The binder covered a patch of aromatic side chains, leucines and lysines on the helices and loops of a cytochrome b5 heme-binding domain-containing protein from Basidiomycota. The binder itself was a 74-residue minibinder that made contact mainly through helices 3 and 4. Every structure and outcome here was computed by modelling the complexes, and none was measured.

Target: MNAVPPEPIAPPKDDPYTLERLKDFNGADPTKPVYVSIKGTVFDVSAKRDTYGPGGSYALLAGKDASVALGKSSLKLEDAIADYSQLGPSEMQTLDQWHGFFTKKYSIVGRVVDMPESVRSN

Starting binder: QKEIDIDIDFKNMSSVEAANEIEKYPDDIKIELMYRYLESQKGKLSEDQIMFRRMAIDNSEDNPQFLFEYLKSQ

A model of the two together, with the target as the first chain:
């Protein structure tokens, strides 16, 4: 059975975001929420702003699609990219674990509409 | 807290072994033990591996079940 979250999760929304627009939600503006996209699902991680916002340990992921970084367990800037089509089976399992966890812990606020064709059309 | 009861040598444990050992303790201790495990792994794991394990710990502070599932799959 899934873990019971400590706070109610808002119902999911399906607002469109581009990868470029996501950058506005990296935590630098304290009046805006902090978002992370995983497999094109946009999560509101504002409850953990001190870890995802500027100066936080995971700030690299904020305002971006984190699929490759999470699948590869990599904090290299070149892996902060959306095209996860190249992940091997174990890396894909890791990515799916993170996606499932974020789905249980954070509100979904939208989806990325300009994901690469390699992961979008399938 | 609970320092006397919790003198576990994590240094040579795999992520699965550490998760299984820590799972035996009360929830209010589990997260601290995971940070101790992580500290013991510095120098053995890459900085990126350390960071993502820390991320799992940080995201499990109110419910460690994800952390155990994640570590057991590593």
């Amino acid at each position: 059975m899934n873990a019971v979250p400590p706070e109610p999760i808002a119902p999911p929304k399906d607002d469109p975001y581009t990868l470029e627009r996501l950058k506005d939600f990296n935590g630098a503006d304290p009046t805006k929420p902090v978002y992370v996209s995983i497999k094109g699902t946009v999560f509101d991680v504002s409850a953990k702003r001190d870890t995802y916002g500027p100066g936080g340990s995971y700030a690299l992921l904020a305002g971006k699609d984190a699929s490759v970084a999470l699948g590869k367990s990599s904090l290299k800037l070149e892996d902060a990219i959306a095209d996860y089509s190249q992940l091997g089976p174990s890396e894909m399992q890791t990515l799916d674990q993170w996606h499932g966890f974020f789905t249980k812990k954070y509100s979904i606020v939208g989806r990325v509409v300009d994901m690469p064709e390699s992961v979008r059309s399938n | 807290q609970k320092e006397i009861d919790i003198d576990i040598d994590f240094k040579n444990m795999s992520s699965v072994e550490a998760a299984n050992e820590i799972e035996k303790y009360p929830d209010d201790i589990k997260i601290e033990l995971m940070y101790r495990y992580l500290e013991s792994q510095k120098g053995k794991l890459s900085e990126d591996q350390i960071m993502f394990r820390r991320m799992a710990i940080d995201n499990s502070e109110d419910n460690p079940q994800f952390l155990f599932e994640y570590l057991k799959s590593q």

Each variant was made from the best design so far, the incumbent, and compared with it. Residue numbers recur in the two chains, so target residues are marked as such and the rest are the binder's.

## Variant 1: M51D and M55I

In helix 3, M51 lay against target S57, Y58 and L75, while M55 reached target Y52, Y58, L61, L70, W98 and F102. The pair yielded a looser predicted binder, which could not be placed reliably. A charge beside hydrophobic residues and a β-branched side chain in a crowded spot were both plausible liabilities.

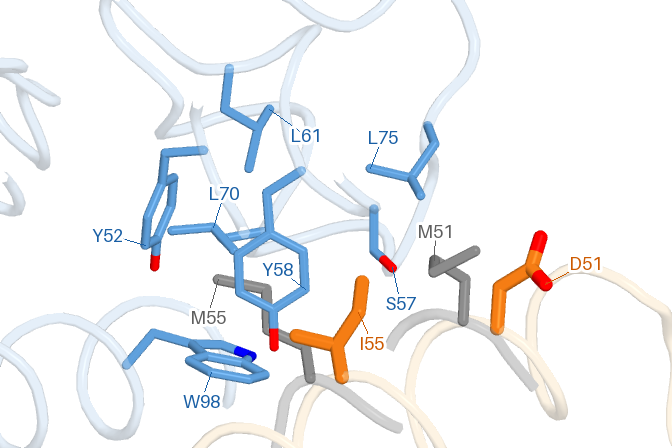
M55I and M51D near target Y58, L75 and W98, with old side chains gray, new ones orange and target residues blue. Only one of the repeated predictions is pictured each time, with dashes for its possible hydrogen bonds; the description keeps to bonds found in a majority of the models.

## Variant 2: D48I and E69F

D48 in helix 3 touched target S74 and hydrogen-bonded to the backbone of target L75, while E69 in helix 4 grazed target Q97. What these mutations did to predicted binding was weaken it. The docking was uncertain, but isoleucine's side chain could not have kept that hydrogen bond.

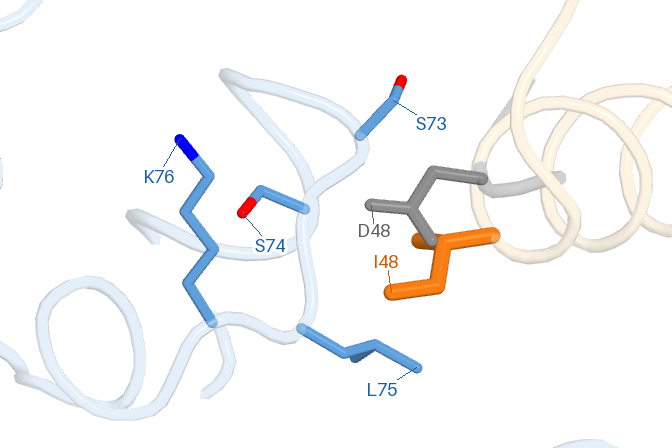
D48I beside target S74, L75 and K76.

## Variant 3: F52Y and N59E

F52 rested on target L70, S73, S74 and L75. Further along helix 3, N59 touched target F101 and hydrogen-bonded to target Y106. The predicted effect on binding was an improvement, and this became the incumbent.

The new Y52 hydrogen-bonded to the backbone of target S74. E59 hydrogen-bonded to target Y52 and Y106 and took over D62's salt bridge with target K105. Either mutation may have helped by satisfying polar groups beside the hydrophobic patch.

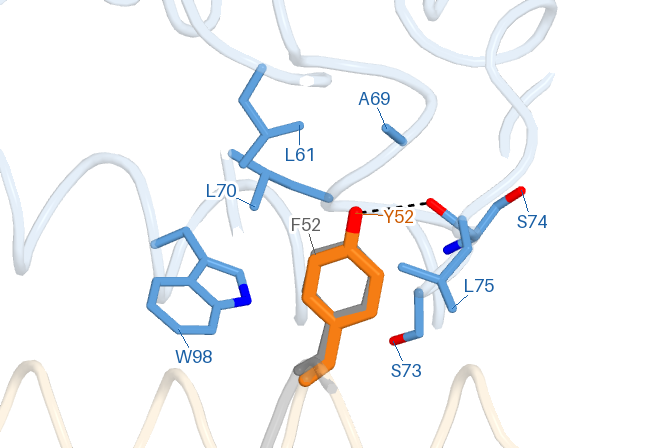
F52Y among target L70, S73, S74 and L75.

## Variant 4: E59V and D62L

E59 held target Y52, K105 and Y106, whereas D62, in a loop, had no lasting contact. Put simply, the modelled variant stuck less tightly. V59 merely leaned on target F101 and K105, and L62 found no partner, so losing the glutamate's polar bonds was the likely cost.

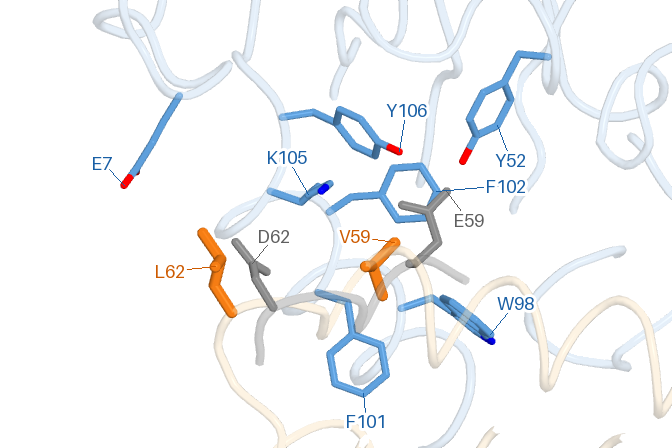
E59V and D62L with target Y52, F101, K105 and Y106.

## Variant 5: D58A and Y70F

D58 in helix 3 hydrogen-bonded to target Y58, and Y70 in helix 4 lay on target W98. These mutations yielded a much looser predicted binder with no dependable placement. Each removed a polar group, and their effects could not be separated.

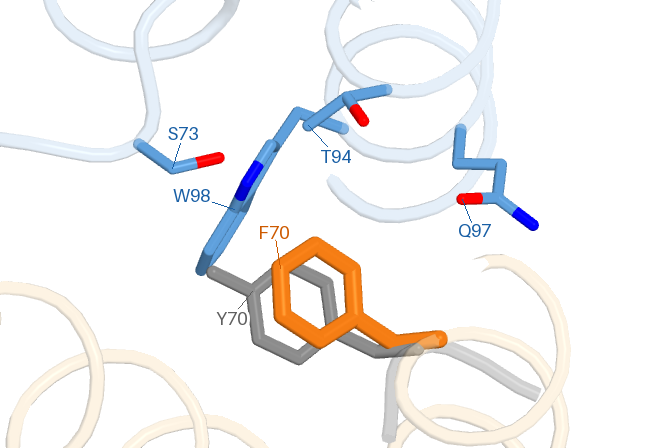
Y70F near target T94, Q97 and W98.

## Variant 6: M51H and Y52H

M51 covered target Y58 and L75, and Y52 sat against target L70, S73 and S74. The mutations sharply weakened predicted binding and left the complex ill-defined. Histidine was probably too polar to replace one or both side chains.

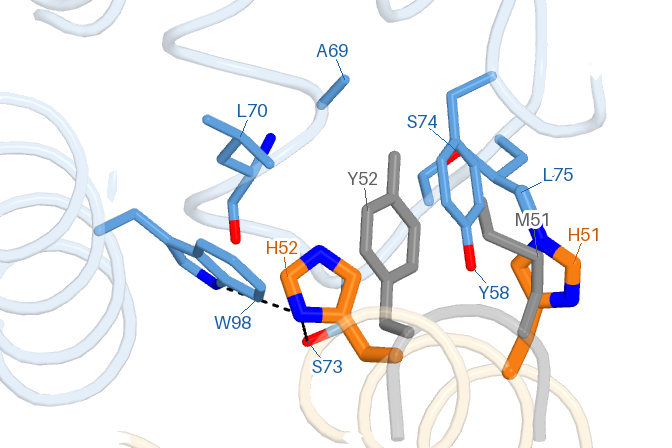
Y52H and M51H near target Y58, L70, S74 and L75.

## Variant 7: D58F and S73T

D58 hydrogen-bonded to target Y58, and S73 in helix 4 to target Q97. The computed effect on binding was a reduction. F58 settled against target K48 and T51, while T73 kept its hydrogen bond and also touched target Q93. A ring may have been a poor exchange for a carboxylate in such polar surroundings.

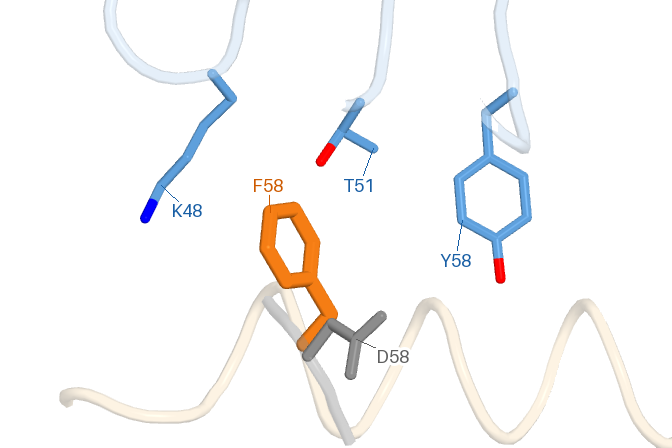
D58F with target K48, T51 and Y58.

## Variant 8: M55L and Y70W

M55 contacted target Y52, Y58, L61, W98 and F102, and Y70 also lay on target W98. This pair was predicted to make the binder stick more tightly, and both mutations were carried forward.

L55 touched only target Y58 and W98, and W70 stayed on the latter. Y52 gained contacts with target A69 and L75, while D58 left target Y58. Tryptophan's broader ring or leucine's lower flexibility may have helped, though the contacts did not settle which.

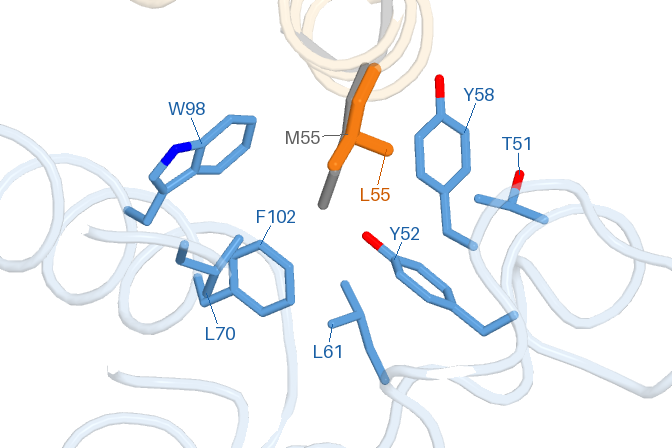
M55L among target Y52, Y58, L61 and W98.

## Variant 9: D58H and E59Q

D58 now formed a salt bridge with target K48 and a hydrogen bond with target T51. E59 paired with target K105 and hydrogen-bonded to target Y52 and Y106. The mutations yielded a far looser predicted binder of uncertain orientation. Removing the negative charges facing those lysines was a likely cause.

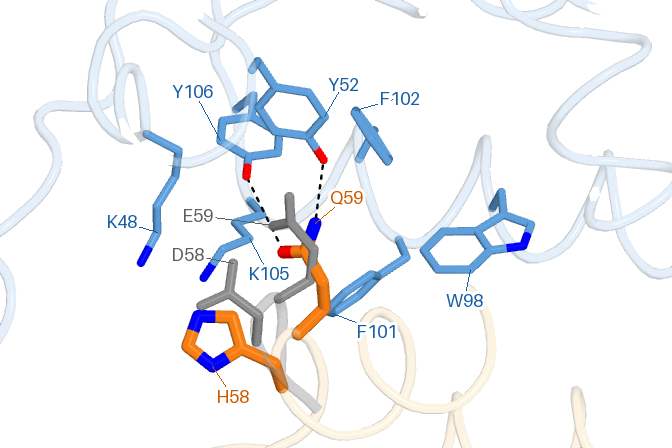
E59Q and D58H near target K48, Y52, K105 and Y106.

## Variant 10: S60K and W70L

S60, at the end of helix 3, brushed target F101, and W70 lay on target W98. The change greatly weakened predicted binding, and no trustworthy complex emerged. Leucine gave up the aromatic face, and lysine brought positive charge toward a lysine-bearing surface, so either could have hurt.

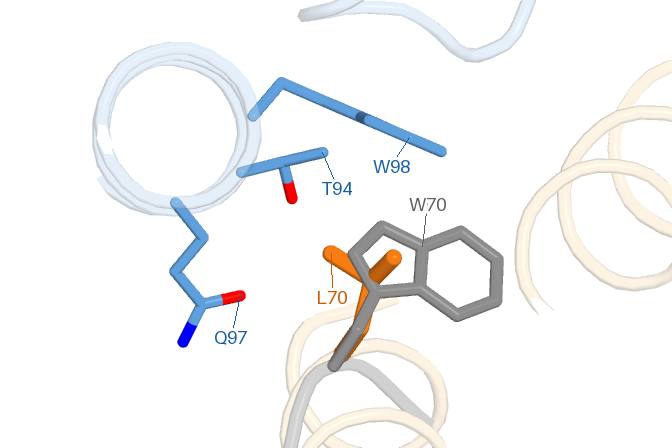
W70L beside target T94, Q97 and W98.

## Variant 11: D58V and E69D

D58 engaged target K48 and T51, and E69 only skimmed target Q97. Against the incumbent, the predicted effect on binding was a reduction. V58 hardly reached the aspartate's partners, while D69 made a backbone hydrogen bond with target Q97. The lost polar bonds at 58 seemed the likelier explanation.

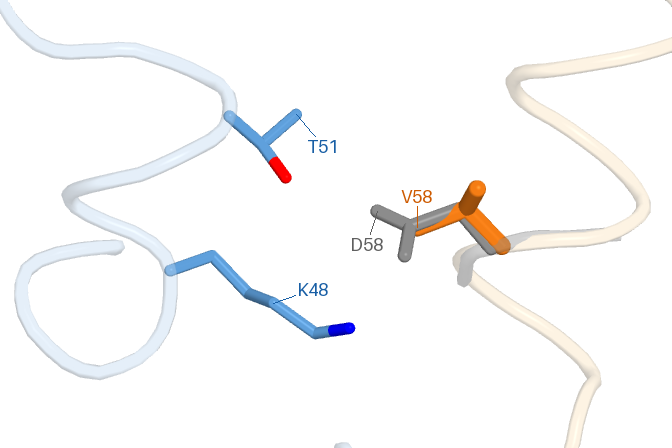
D58V beside target K48 and T51.

## Variant 12: D48S and L55V

D48 hydrogen-bonded to the backbone of target L75, and L55 nestled against target Y58 and W98. In the prediction, this binder stuck far less tightly and had no convincing binding mode. Both replacements were shorter and may have fallen short of their partners. Valine also favors helices less than leucine does.

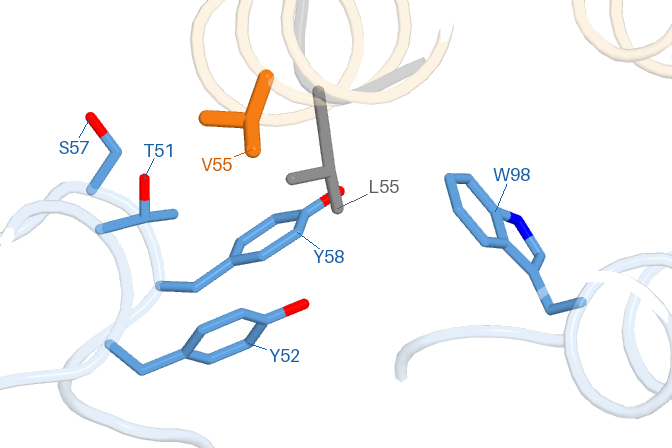
L55V near target Y52, Y58 and W98.

## Variant 13: I31L and S60A

I31 in helix 2 had no persistent target contact, and S60 just reached target F101. The pair yielded a tighter predicted binder and became the incumbent. L31 stayed clear of the target and A60 still only brushed target F101, so the contacts did not explain the gain. Both new residues favor helices, which may have steadied the fold.

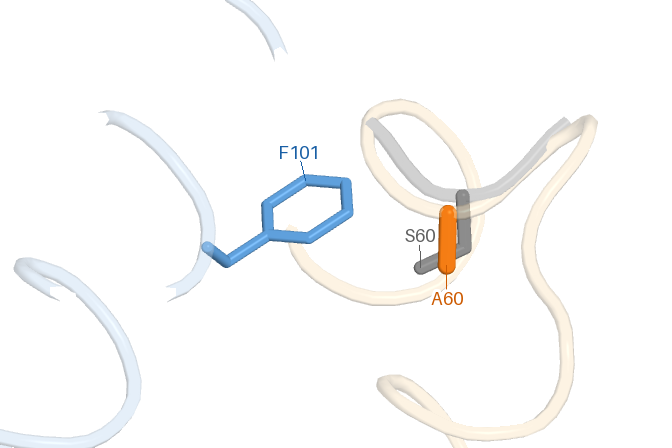
S60A beside target F101.

## Variant 14: N63D and S73V

N63, in the loop before helix 4, touched target F101, and S73 hydrogen-bonded to target Q93 and Q97. What the mutations did to modelled binding was weaken it greatly.

D63 gained a salt bridge with target K104, but V73 only rested against target S90 and Q93, and D48 let go of target S74 and L75. The new ion pair apparently could not offset the hydrogen bonds lost at the edges of the site.

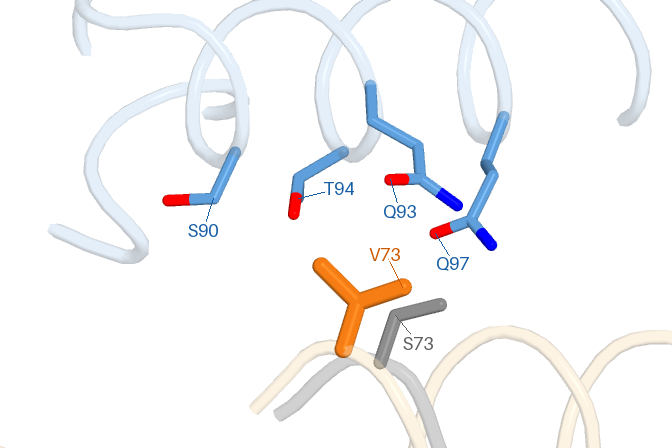
S73V with target S90, Q93 and Q97.

## Variant 15: Q49K and F66D

Q49 in helix 3 had no regular partner, while F66 in helix 4 lay across target Q97, W98 and F101. The computed effect on binding was an improvement, and both mutations were kept.

K49 remained unengaged. D66 still touched target F101 and formed a salt bridge with target K104, while Y52 gained contact with target W98. The salt bridge plausibly outweighed the lost ring, although Q49K may have contributed.

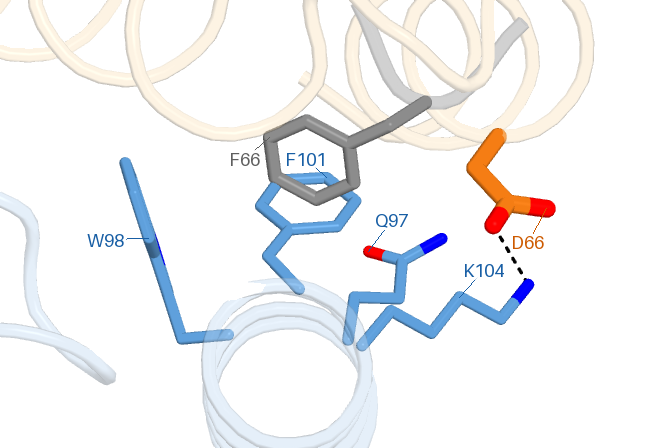
F66D with target Q97, W98, F101 and K104.

## Variant 16: E59Q and E69D

E59 bonded to target Y52, K105 and Y106, and E69 remained at the fringe of target Q97. The variant was predicted to stick much less tightly. Q59 kept the hydrogen bonds to the tyrosines but lost the salt bridge, and D69 stayed marginal. That pointed to the charge at 59, though E69D was never tested alone.

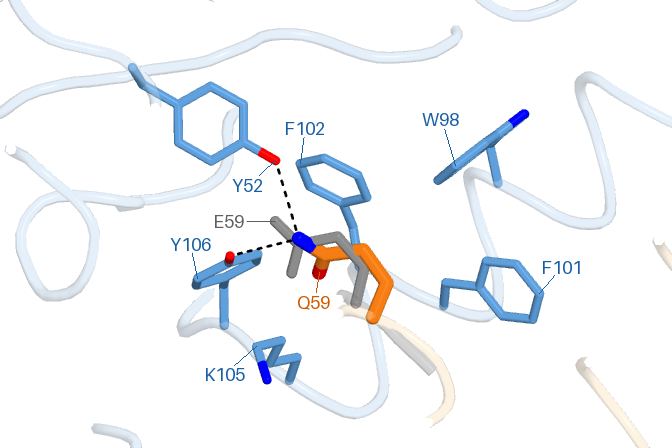
E59Q among target Y52, W98, K105 and Y106.

## Variant 17: Y52F and L55F

Y52 touched target L70, S73, S74, L75 and W98 and hydrogen-bonded to the backbone of target S74. L55 sat against target Y58 and W98. The mutations yielded a far looser predicted binder.

F52 kept the packing without the hydrogen bond. F55 additionally reached target L61 and L70, but M51 lost target Y58. The missing hydroxyl, crowding by the larger ring at 55, or both may have been responsible.

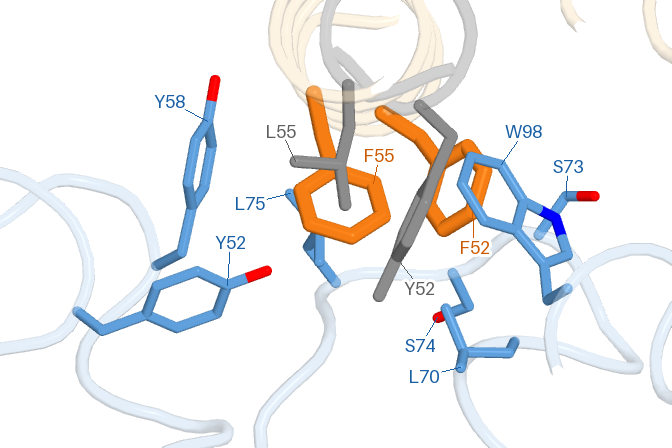
Y52F and L55F with target Y58, L70, S74 and W98.

## What the target wants

The best design was variant 15, carrying I31L, Q49K, F52Y, M55L, N59E, S60A, F66D and Y70W. Its modelled interface was confident, and its predicted binding far better than the starting binder's.

Final binder: QKEIDIDIDFKNMSSVEAANEIEKYPDDIKLELMYRYLESQKGKLSEDKIMYRRLAIDEAEDNPQDLFEWLKSQ

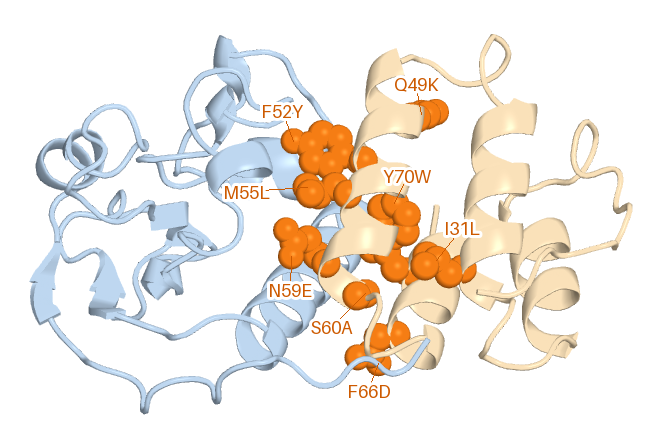
The whole final complex, with the target pale blue, the binder pale orange and the changed side chains as orange spheres.

Since mutations came in pairs, each preference remained an inference. The predictions favored a hydrophobic center, with M51 and L55 against target Y58, and Y52, L55 and W70 around target W98. Position 52 did best as tyrosine, able to hydrogen-bond to the backbone of target S74.

Around that center they favored acids and hydrogen-bonding groups: E59 for target K105, Y52 and Y106, D66 for target K104, D48 for the backbone of target L75, and S73 for target Q97. Aspartate also did best at 58, although its partners shifted. The predictions argued against removing the charge at 48, 58 or 59, and against polar residues at 51, β-branched or aromatic ones at 55, β-branched ones at 73 and smaller side chains at 70.